# Designing an antibody Fv against a putative Bacillus transcriptional regulator

Target, a putative transcriptional regulator from Bacillus (residues unprefixed): MKKSEQILEAIDELTKEKGFPPSVREIGERVGLKSSSTTKGHLDRLRKKGLVDWEEGKPRTLHILYKEKATI

Starting Fv (H: heavy, L: light, each numbered sequentially): VH: EVQLVESGGGLVQPGGSLRLSCAASGFTFGDYFITWVRQAPGKGLEWVSVINTDGRTKYADSVKGRFTISRHNSKNTLFLQMNSLRAEDTAVYYCARIKFLLSMDVWGQGTTVTVSS VL: DIQMTQSPSSLSASVGDRVTITCRASQSIGYYLNWYQQKPGKAPKLLIFAADIEHTGAPSRFSGSGSGTDFTLTISSLQPEDFATYYCQQAFKHGRTTFGQGTKLEIK

Structure prediction before any mutation:
């Protein structure tokens, strides 16, 4: 999965820069992916692994699950 | 460059105390969970303790009640206070930065603690 | 506690070989497994996280696979610098993190 860590890094960086979660398009632009559907495909795989989540139908709810809530 | 450097290791008698330090540079220290991992001579890796960004902590059963992890975010420093030391605490102690899924993506070089009579 | 058992405990191989190292968890841990490389006298280095996600800076010849209880680290073509000890680490959500006992990879 060549882009997966880069996508996780982009979510983290863009959220800090903006003060709110990035869109799929913004992530794709940061990591050099040409289509939002390709970017969404990576995000869906990461969600299946439990690394990210979002609320369906609500924009800007994408977040990393385990960065700040590591099992403690 | 992202870097962690441990210090404070040494020789100590059983029942003694020692405080380890871990100096961080090249990243926003306060944004990351930081952990201690130890390795006894000739043995594998053993997780010791972790501190989150809010200051909440967790400990391995083998050290709970004897070791205290803490952080001073403005000084980019992590600490491990080790009390009531035992021979089995003899190890190289590493600090490491935690990233995705408790992965430890940056490690220090380690500091050696020897507990011996 | 979740026990992680690595197989084999040690292994001899030649440069250019394809090498596999396995890690088994005592209960299902989903994809919550990380792999590390450690050379003598040095700190470990992260290779793989979340079972199969390659850490940036890890050589591309390293790959991970598996989920649940059975995980594999593969080196596609062994290089001289790959002789080291390899550790898996479980990162299961409600458990304490634990490492496997290690697999020592030696030159034949």
């Amino acid at each position: 999965m060549k882009k997966s860590e880069q996508i996780l890094e982009a979510i983290d960086e863009l959220t800090k820069e903006k003060g709110f979660p990035p869109s799929v398009r913004e992530i794709g632009e940061r990591v050099g992916l040409k289509s939002s559907s390709t970017t969404k495909g990576h995000l869906d795989r990461l969600r299946k692994k439990g690394l990210v989540d979002w609320e369906e139908g609500k924009p800007r709810t994408l977040h990393i699950l385990y960065k700040e809530k590591a099992t403690i | 460059e992202v870097q962690l450097v441990e210090s404070g290791g040494g020789l100590v008698q059983p029942g003694g105390s020692l405080r380890l330090s871990c100096a961080a540079s090249g990243f926003t220290f306060g944004d990351y969970f930081i952990t201690w991992v130890r390795q006894a001579p000739g043995k594998g890796l053993e997780w010791v303790s972790v501190i989150n960004t809010d200051g909440r902590t967790k400990y391995a059963d083998s050290v709970k009640g004897r070791f205290t992890i803490s952080r001073h975010n403005s000084k980019n420093t992590l600490f491990l206070q080790m009390n009531s030391l035992r021979a089995e605490d003899t190890a190289v102690y590493y600090c490491a930065r935690i990233k995705f899924l408790l992965s430890m993506d940056v490690w220090g070089q380690g500091t050696t603690v020897t507990v011996s009579s | 506690d979740i026990q992680m058992t690595q197989s084999p405990s040690s292994l001899s191989a030649s440069v250019g070989d394809r090498v596999t190292i396995t890690c088994r968890a005592s209960q299902s841990i989903g994809y919550y497994l990380n792999w590390y490389q450690q050379k003598p006298g040095k700190a470990p280095k992260l290779l793989i996280f979340a079972a199969d996600i390659e850490h940036t800076g890890a050589p591309s010849r390293f790959s991970g696979s598996g989920s649940g209880t059975d995980f594999t680290l593969t080196i596609s073509s062994l290089q001289p610098e790959d002789f080291a000890t390899y550790y898996c680490q479980q990162a299961f959500k409600h458990g304490r993190t634990t490492f496997g006992q290690g697999t020592k990879l030696e030159i034949k």

All structures and binding effects here come from computer modelling, not measurement.

## Variant 1

Problem: The starting Fv is the first template. What does H:K99->R, in CDR-H3, do?

Solution: It ranks about level, so the template stays. Lysine lies against target E9 and forms a salt bridge with it. Arginine's broader charged group reaches both E9 and D12 on that helix, and H:R56 picks up I72, yet no predicted gain follows.

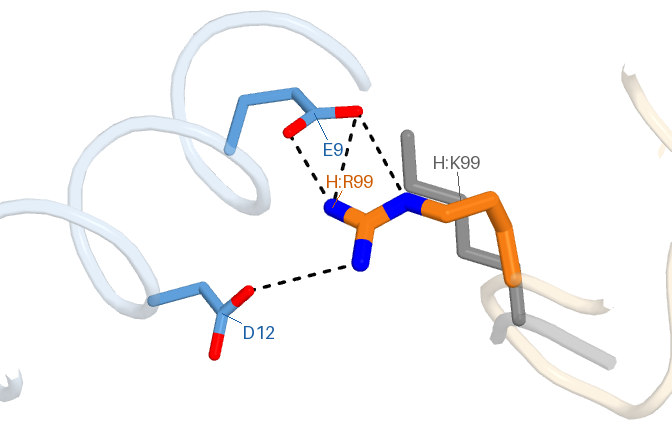
H:K99->R beside E9 and D12, with the old side chain gray, the new one orange and target residues blue. The close-ups each come from a single predicted structure, whose polar contacts are dashed; the text follows the consensus of the predictions, so the two can differ.

## Variant 2

Problem: How does H:F33->G, in CDR-H1, fare?

Solution: The ranking hardly moves, and the template stands. Phenylalanine rests against E68, K69, A70 and I72 in the target's tail, while glycine only grazes E68. The ring's contacts seem dispensable.

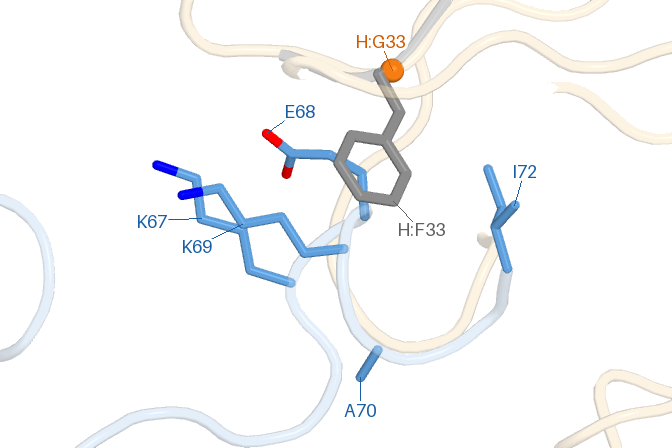
H:F33->G with target residues K67 to A70 and I72.

## Variant 3

Problem: What follows from L:Y32->N/L:I53->L/L:H94->Y, one change in each light-chain CDR?

Solution: This is a predicted gain and becomes the template. L:Y94 lies along A70, T71 and I72, where histidine only brushed T71. L:L53 keeps S4 and trades M1 for K49. L:N32 gives up the tyrosine's contact with Y66, and H:F33 loses K69. The larger ring at L:94 may help, but no change is isolated.

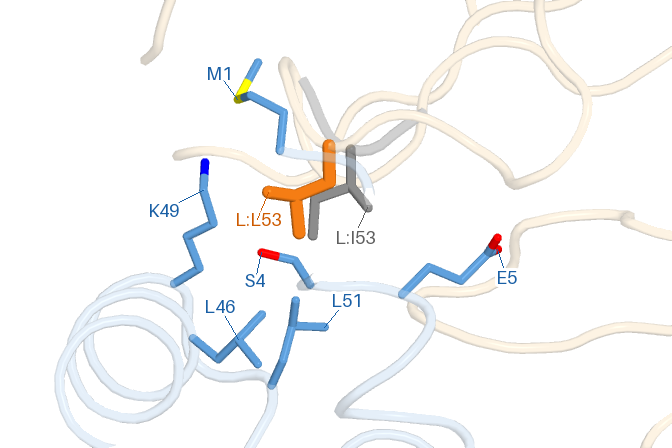
L:I53->L among target residues including M1, S4 and K49.

## Variant 4

Problem: What is the effect of the framework change L:F49->L?

Solution: It is predicted to destabilize the complex and is dropped. Phenylalanine covers E5 and L8 on the target's first helix, whereas leucine reaches only E5. H:K99 also sits less closely against E9, and L:Y94 loses I72. The ring is probably needed to reach the hydrophobic L8.

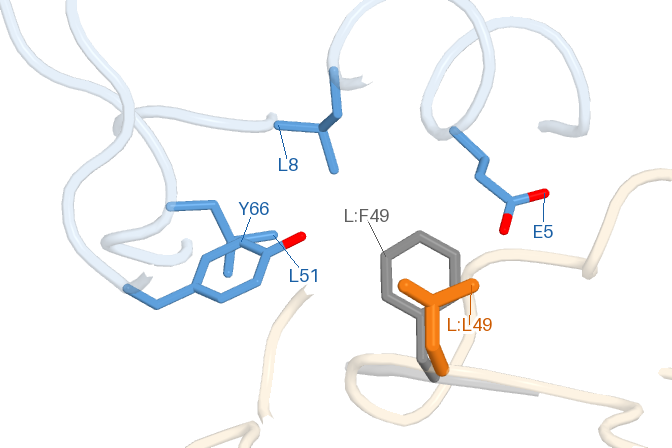
L:F49->L near target E5, L8, L51 and Y66.

## Variant 5

Problem: How does L:Y31->S, in CDR-L1, compare with the template?

Solution: The two rank about equally, so the template is kept. Tyrosine leans on target K49, which the short serine scarcely reaches. That contact appears to contribute little in this template.

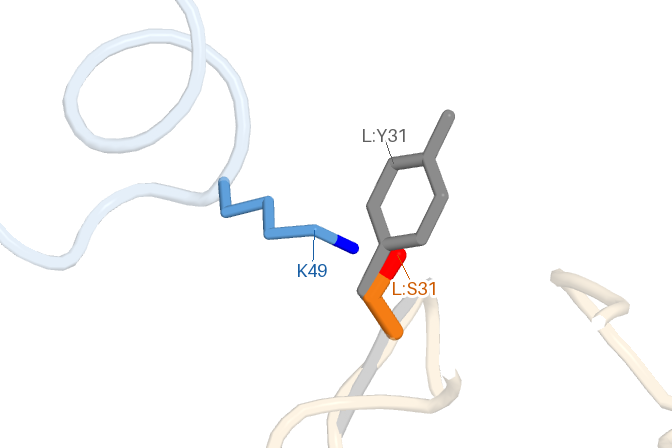
L:Y31->S beside target K49.

## Variant 6

Problem: What happens with H:T57->I/L:D52->N/L:E54->L, in CDR-H2 and CDR-L2?

Solution: The variant ranks lower and is set aside. The salt bridge from L:D52 to K49 becomes a neutral hydrogen bond. L:E54 lay against M1 and K2, but leucine only skims M1 and E5. H:57 stays marginal at I72, which H:V50 gains and L:Y94 loses. Removing acids near target lysines is a plausible cause, though the changes are not separated.

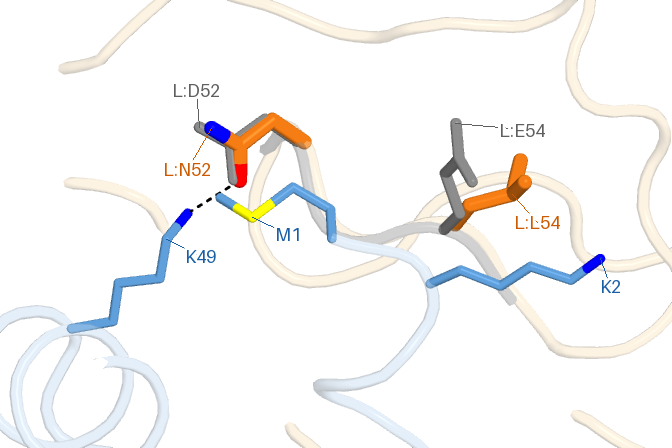
L:E54->L/L:D52->N with target M1, K2 and K49.

## Variant 7

Problem: Does H:K58->L, in CDR-H2, alter the ranking?

Solution: Not appreciably, and the template remains. Lysine rests against I72, while leucine, although hydrophobic, hardly meets it. L:Y94 loses I72 too, suggesting that the target's last residue offers little grip.

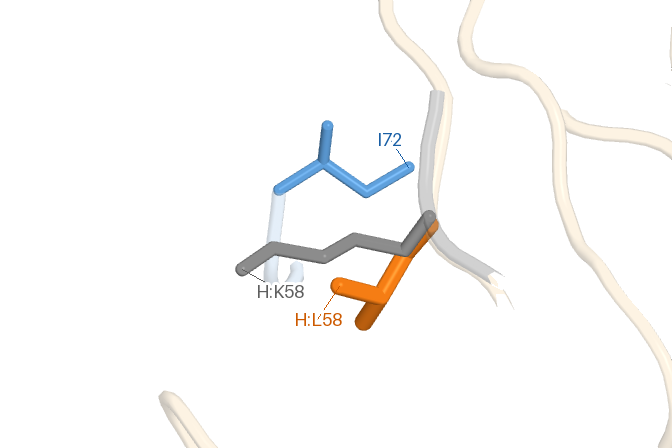
H:K58->L beside target I72.

## Variant 8

Problem: What does H:F33->R/H:K99->R, in CDR-H1 and CDR-H3, do?

Solution: The pair is predicted to stabilize the complex and becomes the template. H:F33 has no consistent contact in the outgoing template, but arginine lies against E68. H:R99 extends the lysine's salt bridge with E9 to D12. Elsewhere H:R56 pairs with E68 and L:D52 with R45, while contacts with I72 and K2 fade.

Since H:K99->R alone was neutral on the starting Fv, the benefit may come from H:R33 or from the combination. Positive charge plausibly suits these acidic patches.

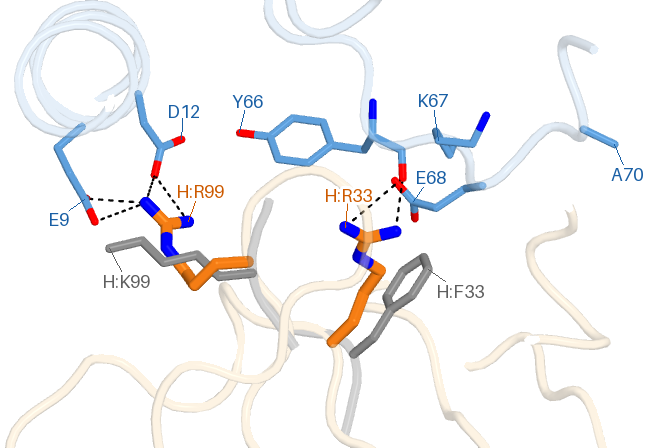
H:K99->R/H:F33->R with target residues including E9, D12 and E68.

## Variant 9

Problem: How does H:Y32->S/L:A91->G/L:Y94->T, in CDR-H1 and CDR-L3, fare?

Solution: A predicted loss results, and the template stays. L:Y94 lay against K67 and E68, but threonine merely brushes T71. H:32 loses its faint contact with K16, and L:91 remains marginal at K67. L:N32 gains a hydrogen bond to K67 and L:E54 touches K2, without making up the difference. The missing L:94 ring is the likeliest cause, though it is not isolated.

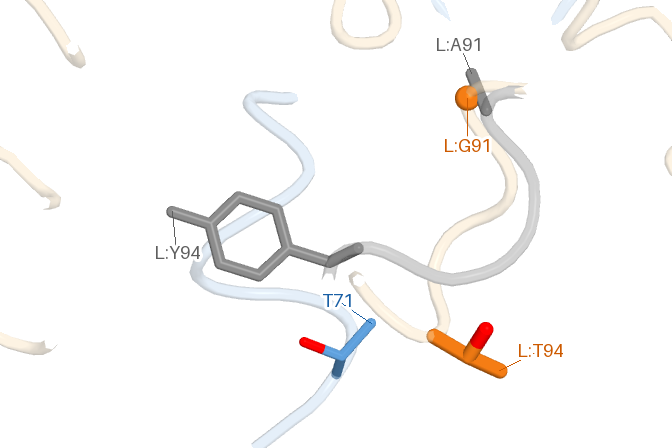
L:Y94->T/L:A91->G near target T71, with the old binder laid onto the new pose.

## Variant 10

Problem: What comes of H:K58->R, in CDR-H2?

Solution: The ranking is essentially unchanged, as is the template. Neither side chain holds a lasting contact with the target. The salt bridge from H:R56 to E68 disappears at no evident cost.

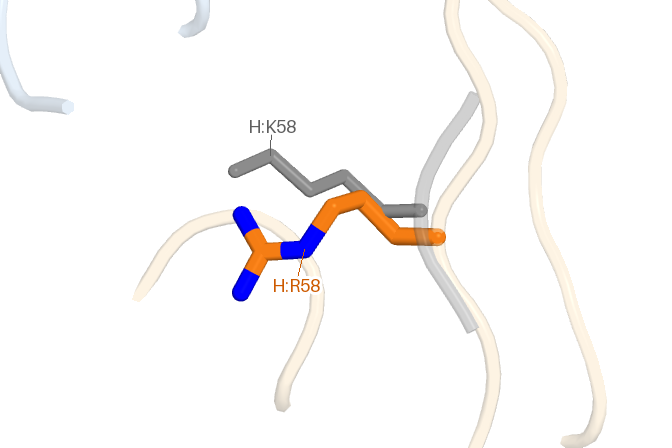
H:K58->R, with no target residue close enough to be drawn.

## Variant 11

Problem: What is the effect of H:F100->M/L:Y31->F, in CDR-H3 and CDR-L1?

Solution: The predicted loss is large, and both changes are discarded. H:F100 sits against L8, E9 and I64, and methionine trades E9 for L51. H:R99 loses its salt bridge to D12 and L:Y94 loses E68, while L:E54 touches K2. L:F31 keeps the tyrosine's contact with K49, so suspicion falls mainly on H:100, where a flexible chain may fit less well than a rigid ring.

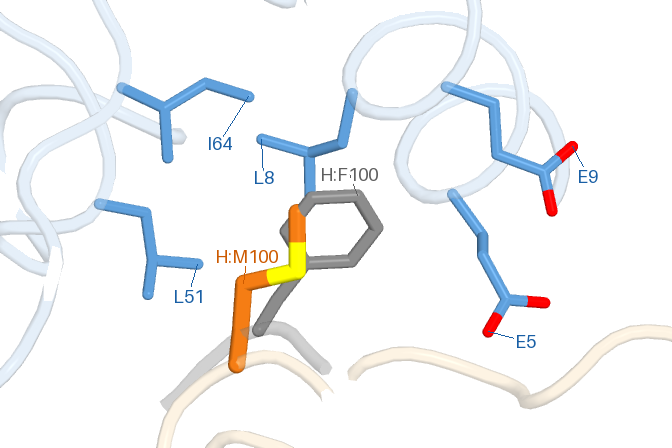
H:F100->M among target E5, L8, E9, L51 and I64.

## Variant 12

Problem: How does H:L101->G, in CDR-H3, compare with the template?

Solution: It ranks higher and becomes the new template. Leucine contacted L51 and K67, whereas glycine only grazes L51. Meanwhile L:N32 gains a hydrogen bond to K67, and L:E54 a salt bridge to K2. Removing the side chain may relieve crowding near K67 or let the loop settle differently.

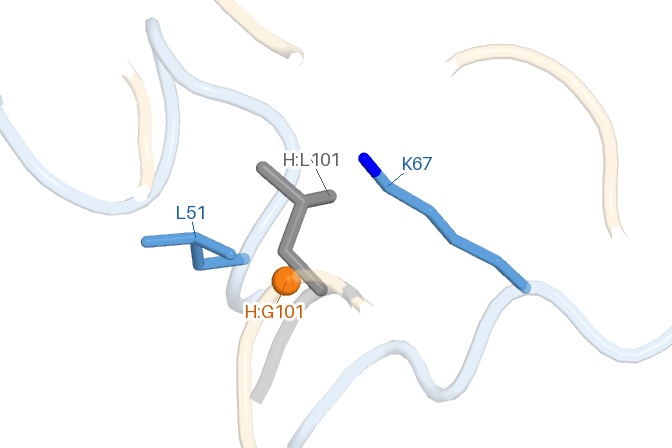
H:L101->G beside target L51 and K67.

## Variant 13

Problem: What follows from L:N32->Y/L:K93->N/L:Y94->N, in CDR-L1 and CDR-L3?

Solution: The set is predicted to destabilize the complex and is not kept. The restored L:Y32 hydrogen-bonds to the G50 backbone instead of K67. L:N94 gives up the ring's contact with E68, and L:93 loses its faint touch on A70 and T71. H:L102 shifts from K67 to Y66, while H:F100 adds E5 and L:A50 adds L51. A looser hold on K67 and E68 may explain the result.

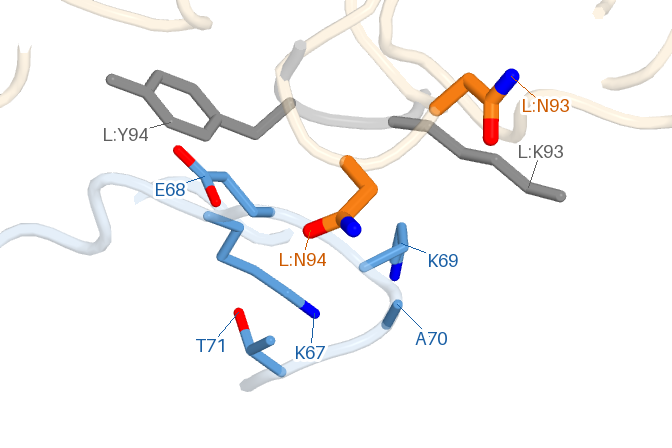
L:Y94->N/L:K93->N beside target residues K67 to T71.

## Variant 14

Problem: What happens with H:F100->L/L:L53->Q, in CDR-H3 and CDR-L2?

Solution: The variant ranks far lower, leaving the template in place. Previously H:F100 met L8, E9 and I64, and L:L53 met S4 and K49. The new complex is too uncertain for its contacts to be read. Either change could be responsible, but this is again a large drop in a variant lacking the H:100 ring.

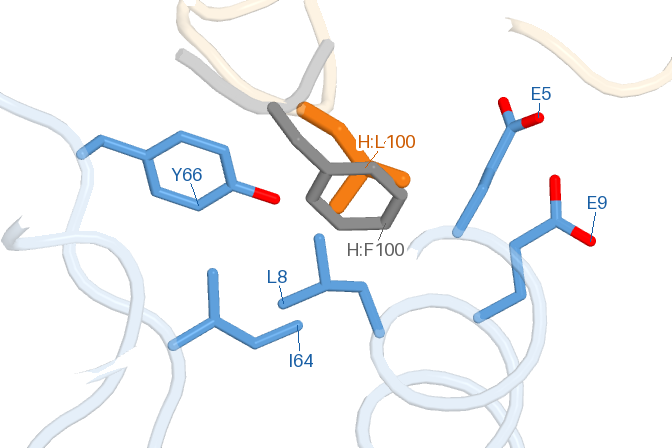
H:F100->L with target residues including L8, E9 and I64.

## Variant 15

Problem: How does H:D31->W/L:N32->Q/L:E54->W, in CDR-H1, CDR-L1 and CDR-L2, fare?

Solution: It gives a predicted loss and is dropped. H:W31 lies against K16 without the aspartate's salt bridge. L:W54 touches M1 instead of pairing with K2, and the longer L:Q32 loses the hydrogen bond to K67. L:D52 also lets go of R45. Although H:F100 adds D12 and L:A50 adds L51, extra bulk seems a poor exchange for these polar pairings.

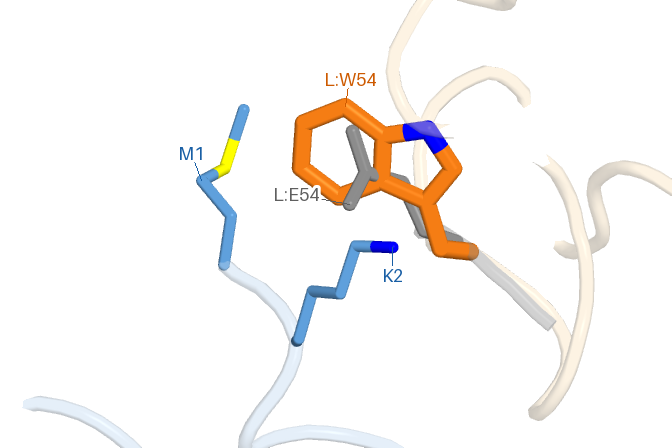
L:E54->W beside target M1 and K2.

## Variant 16

Problem: What does L:F92->M, in CDR-L3, do?

Solution: The predicted effect is negligible, so the template holds. Phenylalanine just brushes T71, and methionine just brushes K67. A new backbone hydrogen bond between L:Y94 and K67 brings no evident benefit. L:92 appears peripheral.

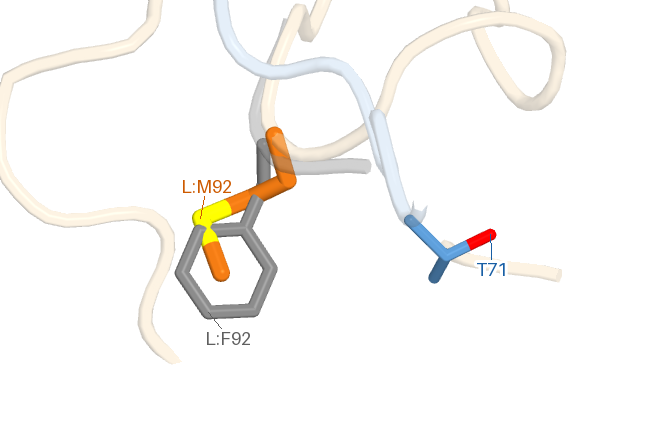
L:F92->M near target T71.

## Variant 17

Problem: What is the effect of L:Y31->L, in CDR-L1?

Solution: This variant ranks lower and is not adopted. Tyrosine now spans K48 and K49, but leucine reaches only K49. L:E54 loses its salt bridge to K2, and H:D105 comes close to the like-charged E9. Serine was tolerated when the tyrosine met only K49, so the loss may reflect the newer K48 contact or those indirect shifts.

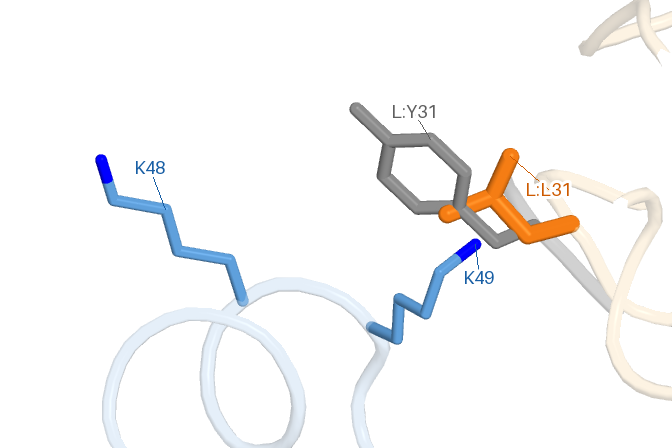
L:Y31->L beside target K48 and K49.

## Variant 18

Problem: How does L:L53->I, in CDR-L2, compare with the template?

Solution: It ranks about the same, and leucine stays. Both isomers rest against S4 and K49. The salt bridges from L:D52 to R45 and L:E54 to K2 vanish without clear cost, so neither seems essential. Restoring the starting isoleucine so easily also suggests that L:53 did not drive the gain in variant 3.

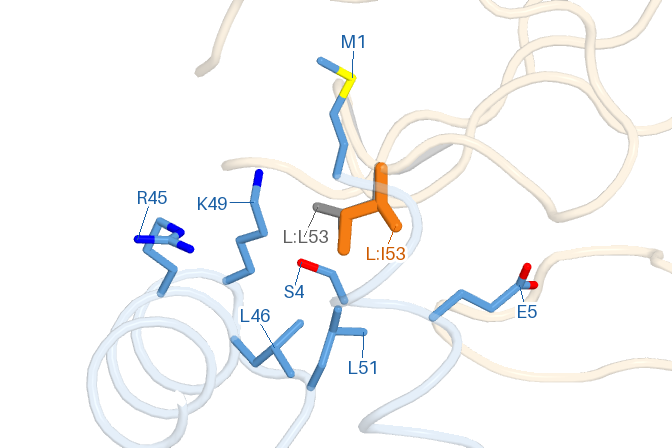
L:L53->I among target residues including S4, R45 and K49.

## The final design

The best design overall is variant 12: VH: EVQLVESGGGLVQPGGSLRLSCAASGFTFGDYRITWVRQAPGKGLEWVSVINTDGRTKYADSVKGRFTISRHNSKNTLFLQMNSLRAEDTAVYYCARIRFGLSMDVWGQGTTVTVSS VL: DIQMTQSPSSLSASVGDRVTITCRASQSIGYNLNWYQQKPGKAPKLLIFAADLEHTGAPSRFSGSGSGTDFTLTISSLQPEDFATYYCQQAFKYGRTTFGQGTKLEIK

It carries H:F33->R/H:K99->R/H:L101->G and L:Y32->N/L:I53->L/L:H94->Y. It ranks far higher than the start, and its interface is predicted with confidence.

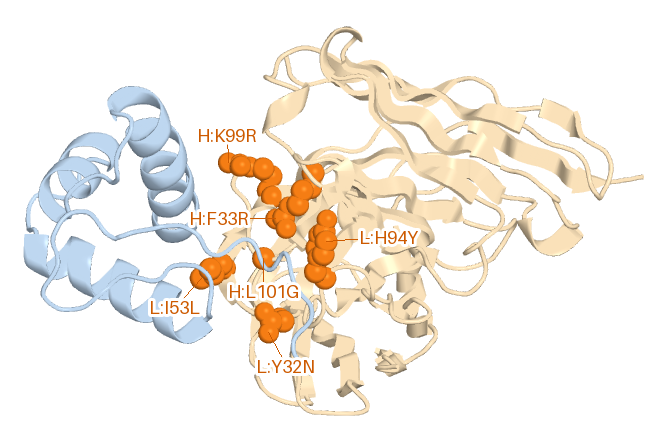
The final complex, with the target pale blue, the binder pale orange and side chains that differ from the start as orange spheres.

## What this target wants

The predictions favor aromatic rings over the hydrophobic patch at target L8: phenylalanine at L:49, and at H:100, which also reaches I64. Around this patch they favor complementary charge, with H:R99 facing E9 and D12, H:D31 facing K16, and L:D52 and L:E54 facing R45, K49 and K2. L:H55 and L:T56 hydrogen-bond to E5, and the L:A50 backbone to K49, though these positions were never varied.

Along the Y66 to E68 loop, the favored set is H:R33 at Y66 and its backbone, L:N32 and H:L102 at K67, and L:Y94 and H:R56 at E68, with a small glycine at H:101. Tyrosine suits L:31 beside K48 and K49, and either leucine or isoleucine suits L:53. H:58 and L:92 tolerate the changes tried.

The predictions argue against replacing the rings at H:100, L:49 and L:94, swapping the acids that face target lysines for neutral residues, or counting on contacts with I72. The evidence on H:100, L:94 and the acids comes from combined changes, so their individual shares remain uncertain.